Biochemist: A lone tryptophan stands out at this site on the acyl-CoA thioesterase from Citricoccus nitrophenolicus, alongside phenylalanines and an acidic strand. We start with a 91-residue minibinder.

The target is: MSAPFEFEMDLRWSDQDAQGHVNNARIVTLAEEARIRFLAFLVSRGEDSGEGGNVVVARQEIDYHAETRYAPSITLLVSVVRIGTKSYTLRQQGIQDGRAVFTVDSIVVRTDGSGSSRALTEDERAVLEAWTLRE

The starting binder is: HRRRLSDEEMRALARRAIRETAAEFGLDARGIFFNVDNLPPDPADPDAPTFRLGVYLFGANVAGLTAEEQAALEDRFVAAVARRIDARLRQ

Co-folded model of the target and the binder:
């Protein structure tokens, strides 16, 4: 169990919409960038032992807690919040002014390289459990 | 004596330590993915660690490295960051 992982991500002035807020389509892209980096990290830790790193995102749930404002960068947090038989949920959060402005929960399904779902192995589960969000 | 920090204070200290250590190593702080866990003090062992640090280097920071070279770099980087955090806790 662990605290969330974090890193900084650049925003561009052009990421703002006409109302001066980072638009919702860009927020989805920011969450995807965070997810891709975390998935690469999991592969490096053996989450993908012996079978390629194939996954699909089956569902995303997005909460917009406040308007995301332009700033030169934004802090992104990534954690595992649930582990199922064939899937797990990644939480990607954007932080501004010490609080979450958005949360994206993505259901990630393990696939076997042909596109069919498969169960997580014990080794894959152990890696995910190490990075499950501590309460 | 080491100071006891809140979880938020520990994360802030780790961010600062990572930025400073990245500069020493010639690494880009934007290519560093990390977490830090604040651990409770052990009254039976005052020298027990009070934090656990995890680091993953990516992008240009590890370009051209083998997996073994990356792991070795990560180990050296983590050790340097941990020493910096511990020194600040003891001030």
């Amino acid at each position: 169990m662990s605290a969330p992982f974090e890193f900084e991500m650049d925003l561009r002035w052009s990421d703002q919409d006409a109302q001066g807020h980072v638009n919702n389509a860009r927020i989805v892209t920011l969450a995807e960038e965070a997810r891709i980096r975390f998935l690469a990290f999991l592969v490096s830790r053996g989450e993908d032992s012996g079978e390629g790193g194939n996954v699909v995102v089956a569902r995303q749930e997005i909460d917009y807690h406040a308007e995301t404002r332009y700033a030169p960068s934004i802090t992104l947090l990534v954690s595992v919040v649930r582990i199922g038989t064939k899937s797990y949920t990644l939480r990607q959060q954007g932080i501004q002014d010490g609080r979450a402005v958005f949360t994206v929960d993505s259901i990630v399904v393990r696939t076997d390289g042909s596109g069919s779902s498969r169960a997580l192995t014990e080794d894959e589960r152990a890696v995910l459990e190490a990075w499950t969000l501590r309460e | 004596h080491r100071r006891r920090l809140s979880d938020e204070e520990m994360r802030a200290l780790a961010r600062r330590a990572i930025r400073e250590t990245a500069a020493e190593f010639g690494l880009d702080a934007r290519g560093i993915f990390f977490n830090v866990d604040n651990l409770p003090p052990d009254p039976a062992d005052p020298d027990a660690p009070t934090f656990r640090l995890g680091v993953y280097l990516f992008g240009a920071n590890v370009a051209g490295l083998t997996a073994e070279e990356q792991a070795a770099l990560e180990d050296r980087f983590v050790a340097a960051v941990a020493r910096r955090i511990d020194a600040r806790l003891r001030q």

Structural biologist: The structures are computed, and so is every verdict on whether binding rises, falls or holds. Each trial edits the best binder so far, which we call the reference.

Biochemist: Trial 1 is N35W+Y56F, on the binder's two strands. N35 hydrogen-bonds to target S2 and contacts F5 and that tryptophan, W131; Y56 lies against target A40, F41 and S44. Should this count as a predicted gain of binding?

Structural biologist: No, a large predicted loss, with no reliable pose. Tryptophan may be too bulky in these surroundings, but the two edits cannot be separated.

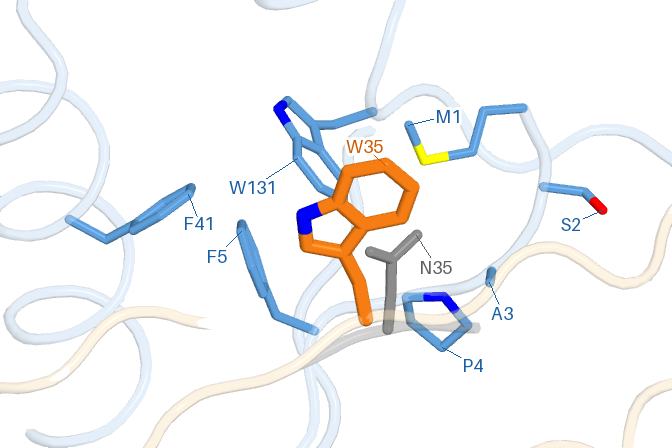
N35W near target S2, F5 and W131, with the old side chain gray, the new one orange and target residues blue. In every panel, a dashed line is a polar contact in that particular model; the discussion ignores those that don't recur across predictions.

Biochemist: Assume F34Q+F58V for trial 2. F34 pairs backbone to backbone with target E6, and loop residue F58 rests on target R37. Is binding predicted to drop?

Structural biologist: Yes, sharply, and the placement is uncertain. Glutamine keeps the backbone groups, so losing the aromatic rings is a likelier cause.

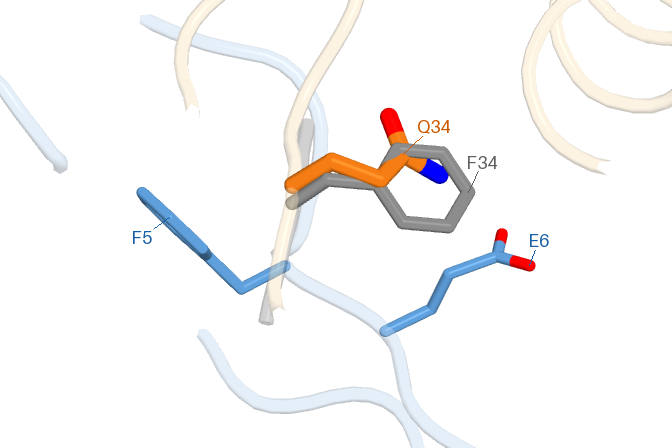
F34Q, overlaid on the reference pose, near target F5 and E6.

Biochemist: Trial 3, F34L+R52P+F58L, changes both rings and second-strand R52, which hydrogen-bonds to the backbone of target M1. Is it a stronger or weaker predicted binder than the reference?

Structural biologist: Much weaker, without a dependable pose. Proline could disrupt the strand, so leucine isn't tested cleanly.

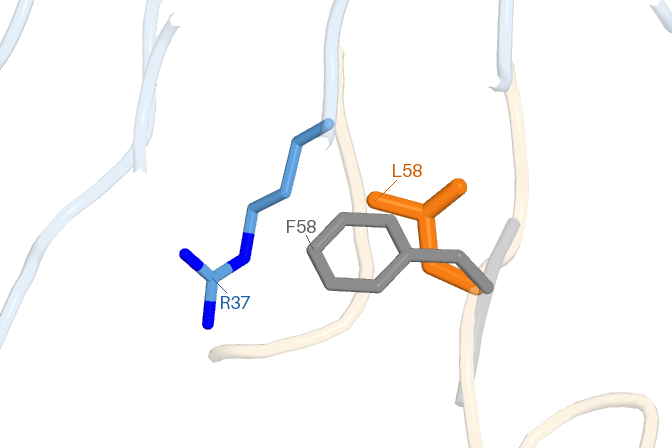
F58L, overlaid on the reference pose, near target R37.

Biochemist: Trial 4 is R15M+Y56F. R15, on the first helix, forms a salt bridge with target E6, and Y56 meets the target helix. Is this a predicted gain-of-binding variant?

Structural biologist: No, it loses heavily in the prediction and finds no clear docking position. Methionine cannot form that bridge, though Y56F may contribute too.

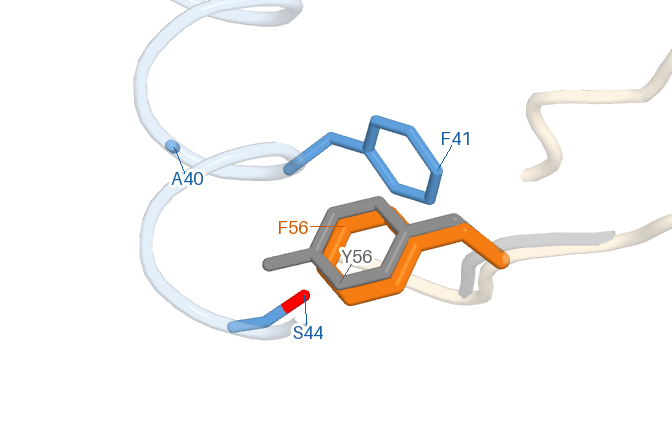
Y56F, overlaid on the reference pose, near target A40, F41 and S44.

Biochemist: Suppose trial 5 introduces I32F+R52I. First-strand I32 only grazes target E6 and F7, while R52 reaches M1. Does predicted binding fall?

Structural biologist: Yes, though less steeply than in the earlier trials. The pose is uncertain, so contacts cannot explain it; isoleucine does lack arginine's hydrogen-bonding tip.

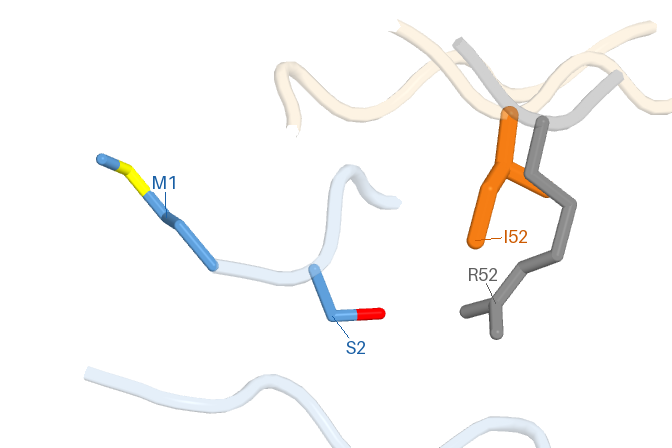
R52I near target M1 and S2.

Biochemist: Trial 6 is D7Q+R11Q+R15D+Y56M. On the first helix, D7 brushes target R134, R11 brushes E6 and R15 bridges to E6; Y56 lies on F41. Stronger or weaker in the model?

Structural biologist: Far weaker, with no trustworthy complex. Aspartate at 15 would face a like charge on target E6, one plausible culprit among the four.

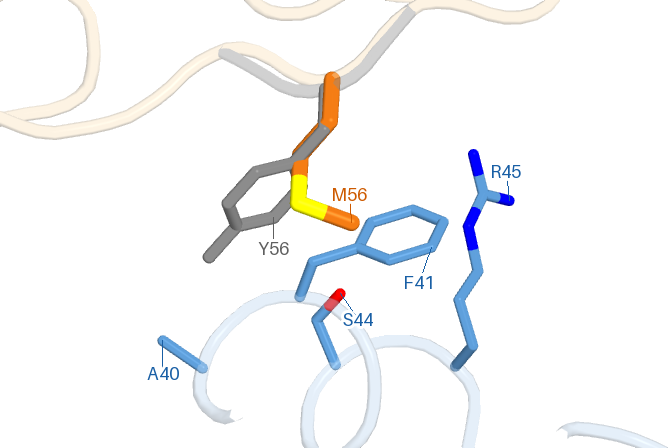
Y56M, overlaid on the reference pose, near target A40, F41 and S44.

Biochemist: Trial 7, R15N+I32F+D37Q+F58T, revisits the binder's contacts with E6, F7 and R37. It also changes first-strand D37, which touches target S2, hydrogen-bonds to A3's backbone and pairs with R134. Is a gain expected?

Structural biologist: No, a large loss is, and the binder has no settled placement. Giving up two salt bridges and the ring at 58 together is probably too much.

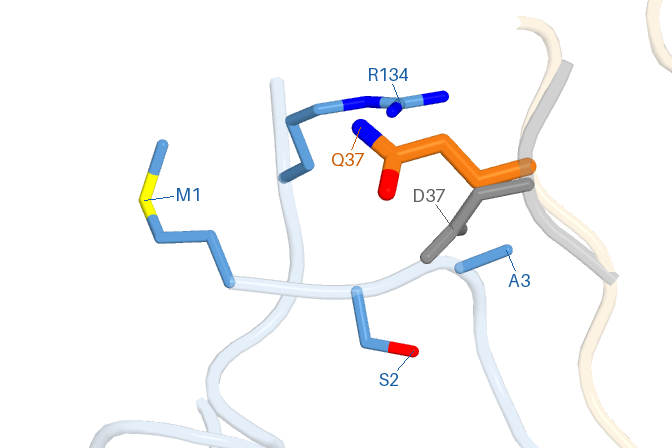
D37Q, overlaid on the reference pose, near target S2, A3 and R134.

Biochemist: Take R11K+F33W+Y56Q as trial 8. R11 skims target E6, Y56 covers F41, and first-strand F33 nestles among target F5, F7, F38, F41 and V78. Is binding predicted to decline?

Structural biologist: Yes, steeply, with the pose in doubt. Tryptophan may overcrowd that cluster, and polar glutamine seems a poor partner for target F41.

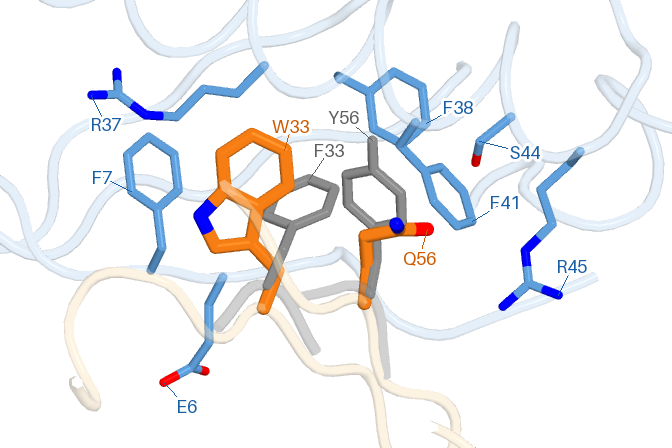
F33W+Y56Q, overlaid on the reference pose, near target F7, F38, F41 and S44.

Biochemist: Trial 9 is R30D+R52T. Loop residue R30 has a salt bridge with target D10, and R52 its hydrogen bond to M1. Which way does predicted binding move?

Structural biologist: It is much weaker, and no convincing pose emerges. Charge reversal beside target E8 and D10 could turn attraction into repulsion, although R52T is also present.

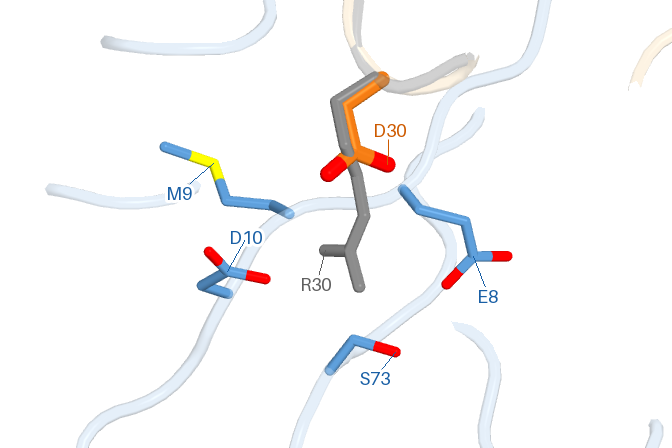
R30D, overlaid on the reference pose, near target E8 and D10.

Biochemist: Trial 10 is R11I+F33I+Y56W+F58W. R11 is marginal at target E6, F33 sits in the phenylalanine cluster, and Y56 and F58 lie along the target helix. Does it gain binding in the prediction?

Structural biologist: No, it loses a great deal. Two nearby tryptophans might crowd that helix, but without a reliable pose this is conjecture.

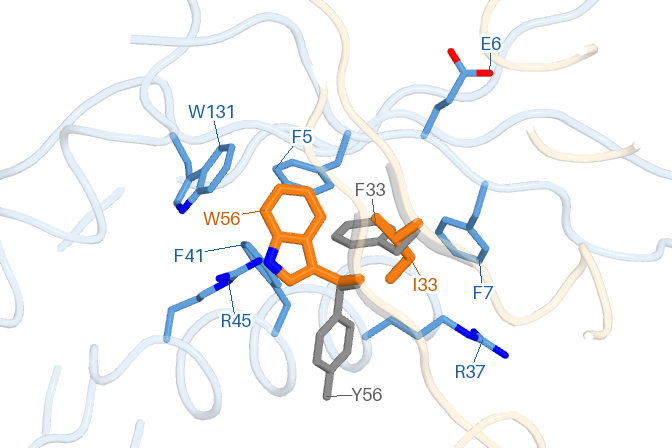
F33I+Y56W, overlaid on the reference pose, near target F5, F7 and F41.

Biochemist: Assume F33M+N35Y for trial 11. Both old residues touch target F5, with F33 also in the cluster and N35 reaching S2 and W131. Is binding predicted to drop?

Structural biologist: No, it is predicted to rise, and this becomes the reference. M33 keeps target F5, F7, F38 and F41, trading V78 for R37. Y35 contacts F5 and W131 without the S2 hydrogen bond. Flexible methionine may leave room for a ring at 35.

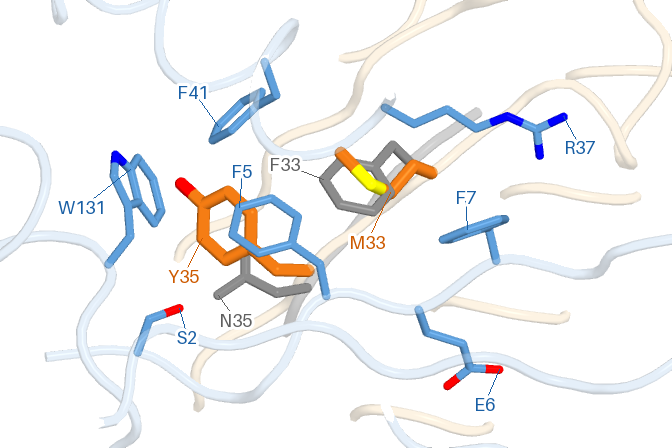
F33M+N35Y near target F5, F7, F41 and W131.

Biochemist: Trial 12 is Y35W+Y56F+Q70R. Y35 lies on target F5 and W131, Y56 on A40 and F41, and second-helix Q70 has no steady partner. Is it modelled as stronger or weaker?

Structural biologist: Stronger, so all three edits carry forward. W35 adds target M1, F56 adds S44, and R70 grazes S44. Binder R19 now bridges to target E8 and R30's backbone bonds to R37, while M33 leaves F38 and F41 and D7 loses a bridge to R134. W35 and F56 also appeared in trial 1, so context matters: replacing F33 perhaps makes space for them.

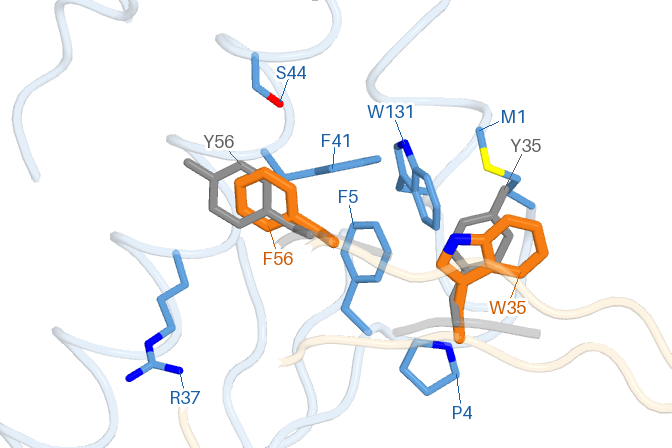
Y35W+Y56F near target M1, F5, F41, S44 and W131.

Biochemist: Trial 13 is A29Y+I32V+M33A+V36A. Loop residue A29 has no lasting contact, I32 skims target E6 and F7, M33 touches F5, F7 and R37, and V36 skims A3. Should we expect a gain?

Structural biologist: Yes, binding is predicted to improve, giving a new reference. Y29 rests on target E8, A33 keeps only F5, and V32 and A36 remain peripheral. Binder D37 settles against target A3, while R30's backbone bond and F56's contact with A40 disappear. Smaller side chains may let the large rings seat better, but no edit is isolated.

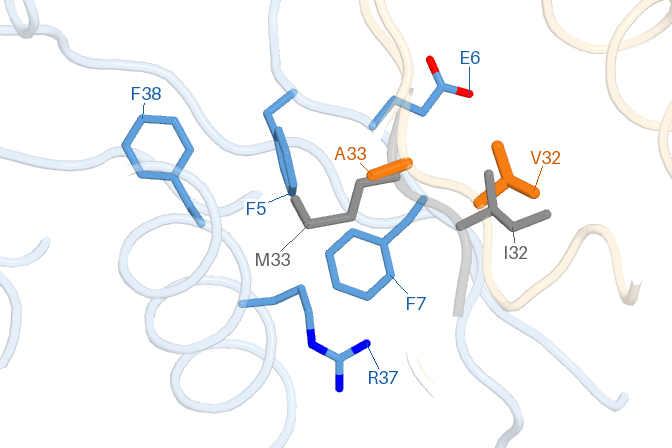
M33A+I32V near target F5, E6, F7 and R37.

Biochemist: Suppose trial 14 brings A33S+F34V+A36E+F56L. A33 touches target F5, F34 pairs with E6, A36 brushes A3, and F56 contacts F5 and F41. Does predicted binding fall?

Structural biologist: Yes, by a wide margin, leaving no dependable pose. Removing two rings and adding polar groups beside a hydrophobic patch could both hurt.

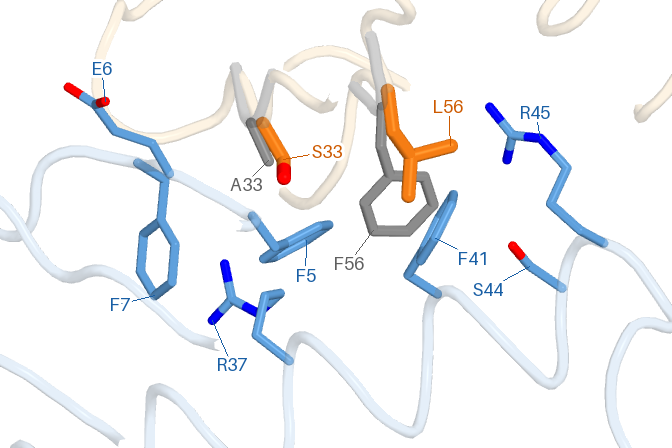
F56L+A33S, overlaid on the reference pose, near target F5, F7 and F41.

Biochemist: Trial 15 is W35Y+F56Y. W35 now spans target F5, F41 and W131, and F56 shares F5 and F41. Is the predicted binder stronger or weaker?

Structural biologist: Much weaker. Y35 keeps only W131, while Y56 retains its partners and adds S44. Binder D37 gains a hydrogen bond to target A3, but R30 loses packing against D10 and E74 its bridge to R45. Tyrosine served at 35 beside M33; beside A33 it may leave too much space unfilled.

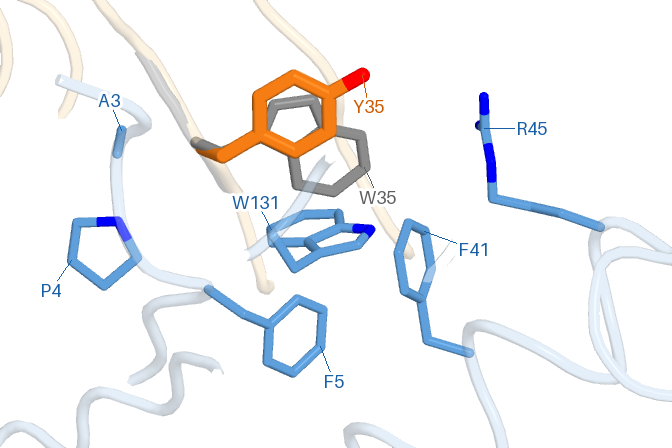
W35Y near target F5, F41 and W131.

Biochemist: Trial 16 is R19K+A80E. First-helix R19 bridges to target E8, and second-helix A80 makes no steady contact. Is this a predicted gain of binding?

Structural biologist: Yes, and it becomes the reference. Yet K19 hardly reaches target E8, and E80 has no regular partner. The contacts don't explain this gain.

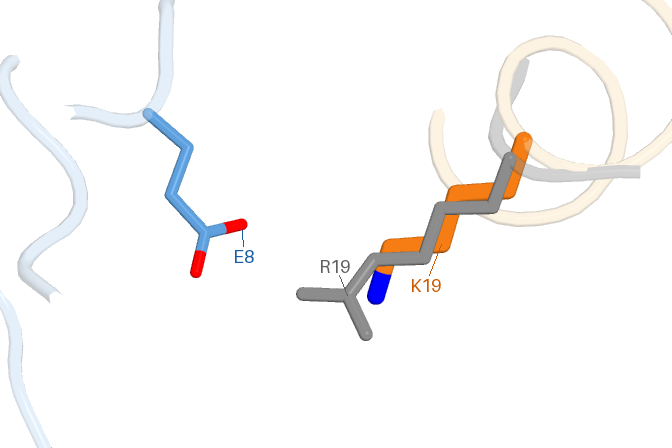
R19K near target E8.

Biochemist: Assume W35Y+F58Q for trial 17. W35 covers target F5, F41 and W131, while F58 lies on F7 and R37. Is binding expected to drop?

Structural biologist: Yes, greatly. Y35 again holds only W131. Q58 touches and hydrogen-bonds to target R37 but gives up F7. The new polar contact apparently cannot make up for the lost aromatic packing.

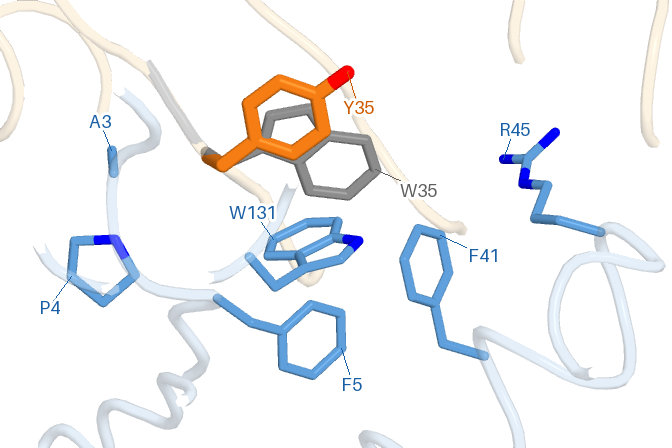
W35Y near target F5, F41 and W131.

Biochemist: Trial 18 is Y29W+R30K+F58S+E74R. Y29 rests on target E8, R30 bridges to E8 and D10, F58 covers F7 and R37, and second-helix E74 pairs with R45. Stronger or weaker by prediction?

Structural biologist: Far weaker. W29 keeps E8; K30 bridges only to D10, adding a backbone bond to target R37. S58 scarcely reaches R37, though F56 now touches it. R74 has no partner, and binder V55 loses its backbone bond to R45. Like charges at R45 and the missing ring at 58 are both plausible causes.

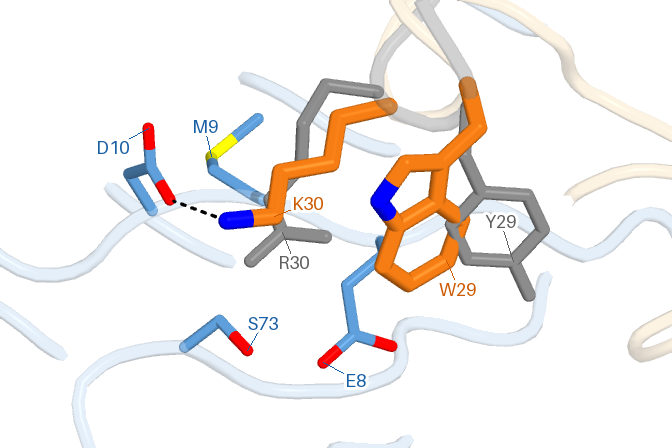
R30K+Y29W near target E8 and D10.

Biochemist: Which design comes out best overall?

Structural biologist: The one from trial 16, predicted to bind far better than the start, with a confidently modelled interface. It carries R19K+A29Y+I32V+F33A+N35W+V36A+Y56F+Q70R+A80E.

Its sequence is: HRRRLSDEEMRALARRAIKETAAEFGLDYRGVAFWADNLPPDPADPDAPTFRLGVFLFGANVAGLTAEERAALEDRFVAEVARRIDARLRQ

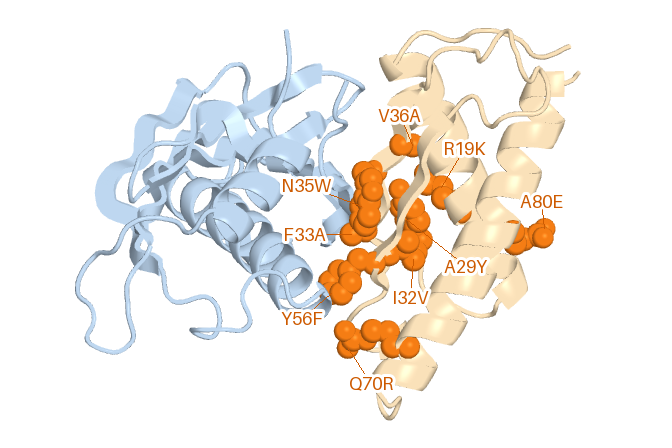
The final complex, with the target pale blue, the binder pale orange and side chains that differ from the start as orange spheres.

Biochemist: What does this target want from a binder?

Structural biologist: The predictions favor aromatic cover for its hydrophobic patch: binder W35 across target F5, F41 and W131, F56 on F5 and F41, and F58 on F7 and R37, with a small residue at 33. Binder F34 supplies strand pairing with target E6.

Around that core, they favor complementary charges: binder R15 against target E6, R30 against E8 and D10, and E74 against R45, which also bonds to V55's backbone. Binder Y29 adds packing on target E8.

They disfavor reversing those charges, removing the rings at 34, 56 or 58, and pairing W35 with a bulky F33. Once 33 is alanine, they favor tryptophan over tyrosine at 35. Every trial combines edits, so these preferences are inferences about groups of changes.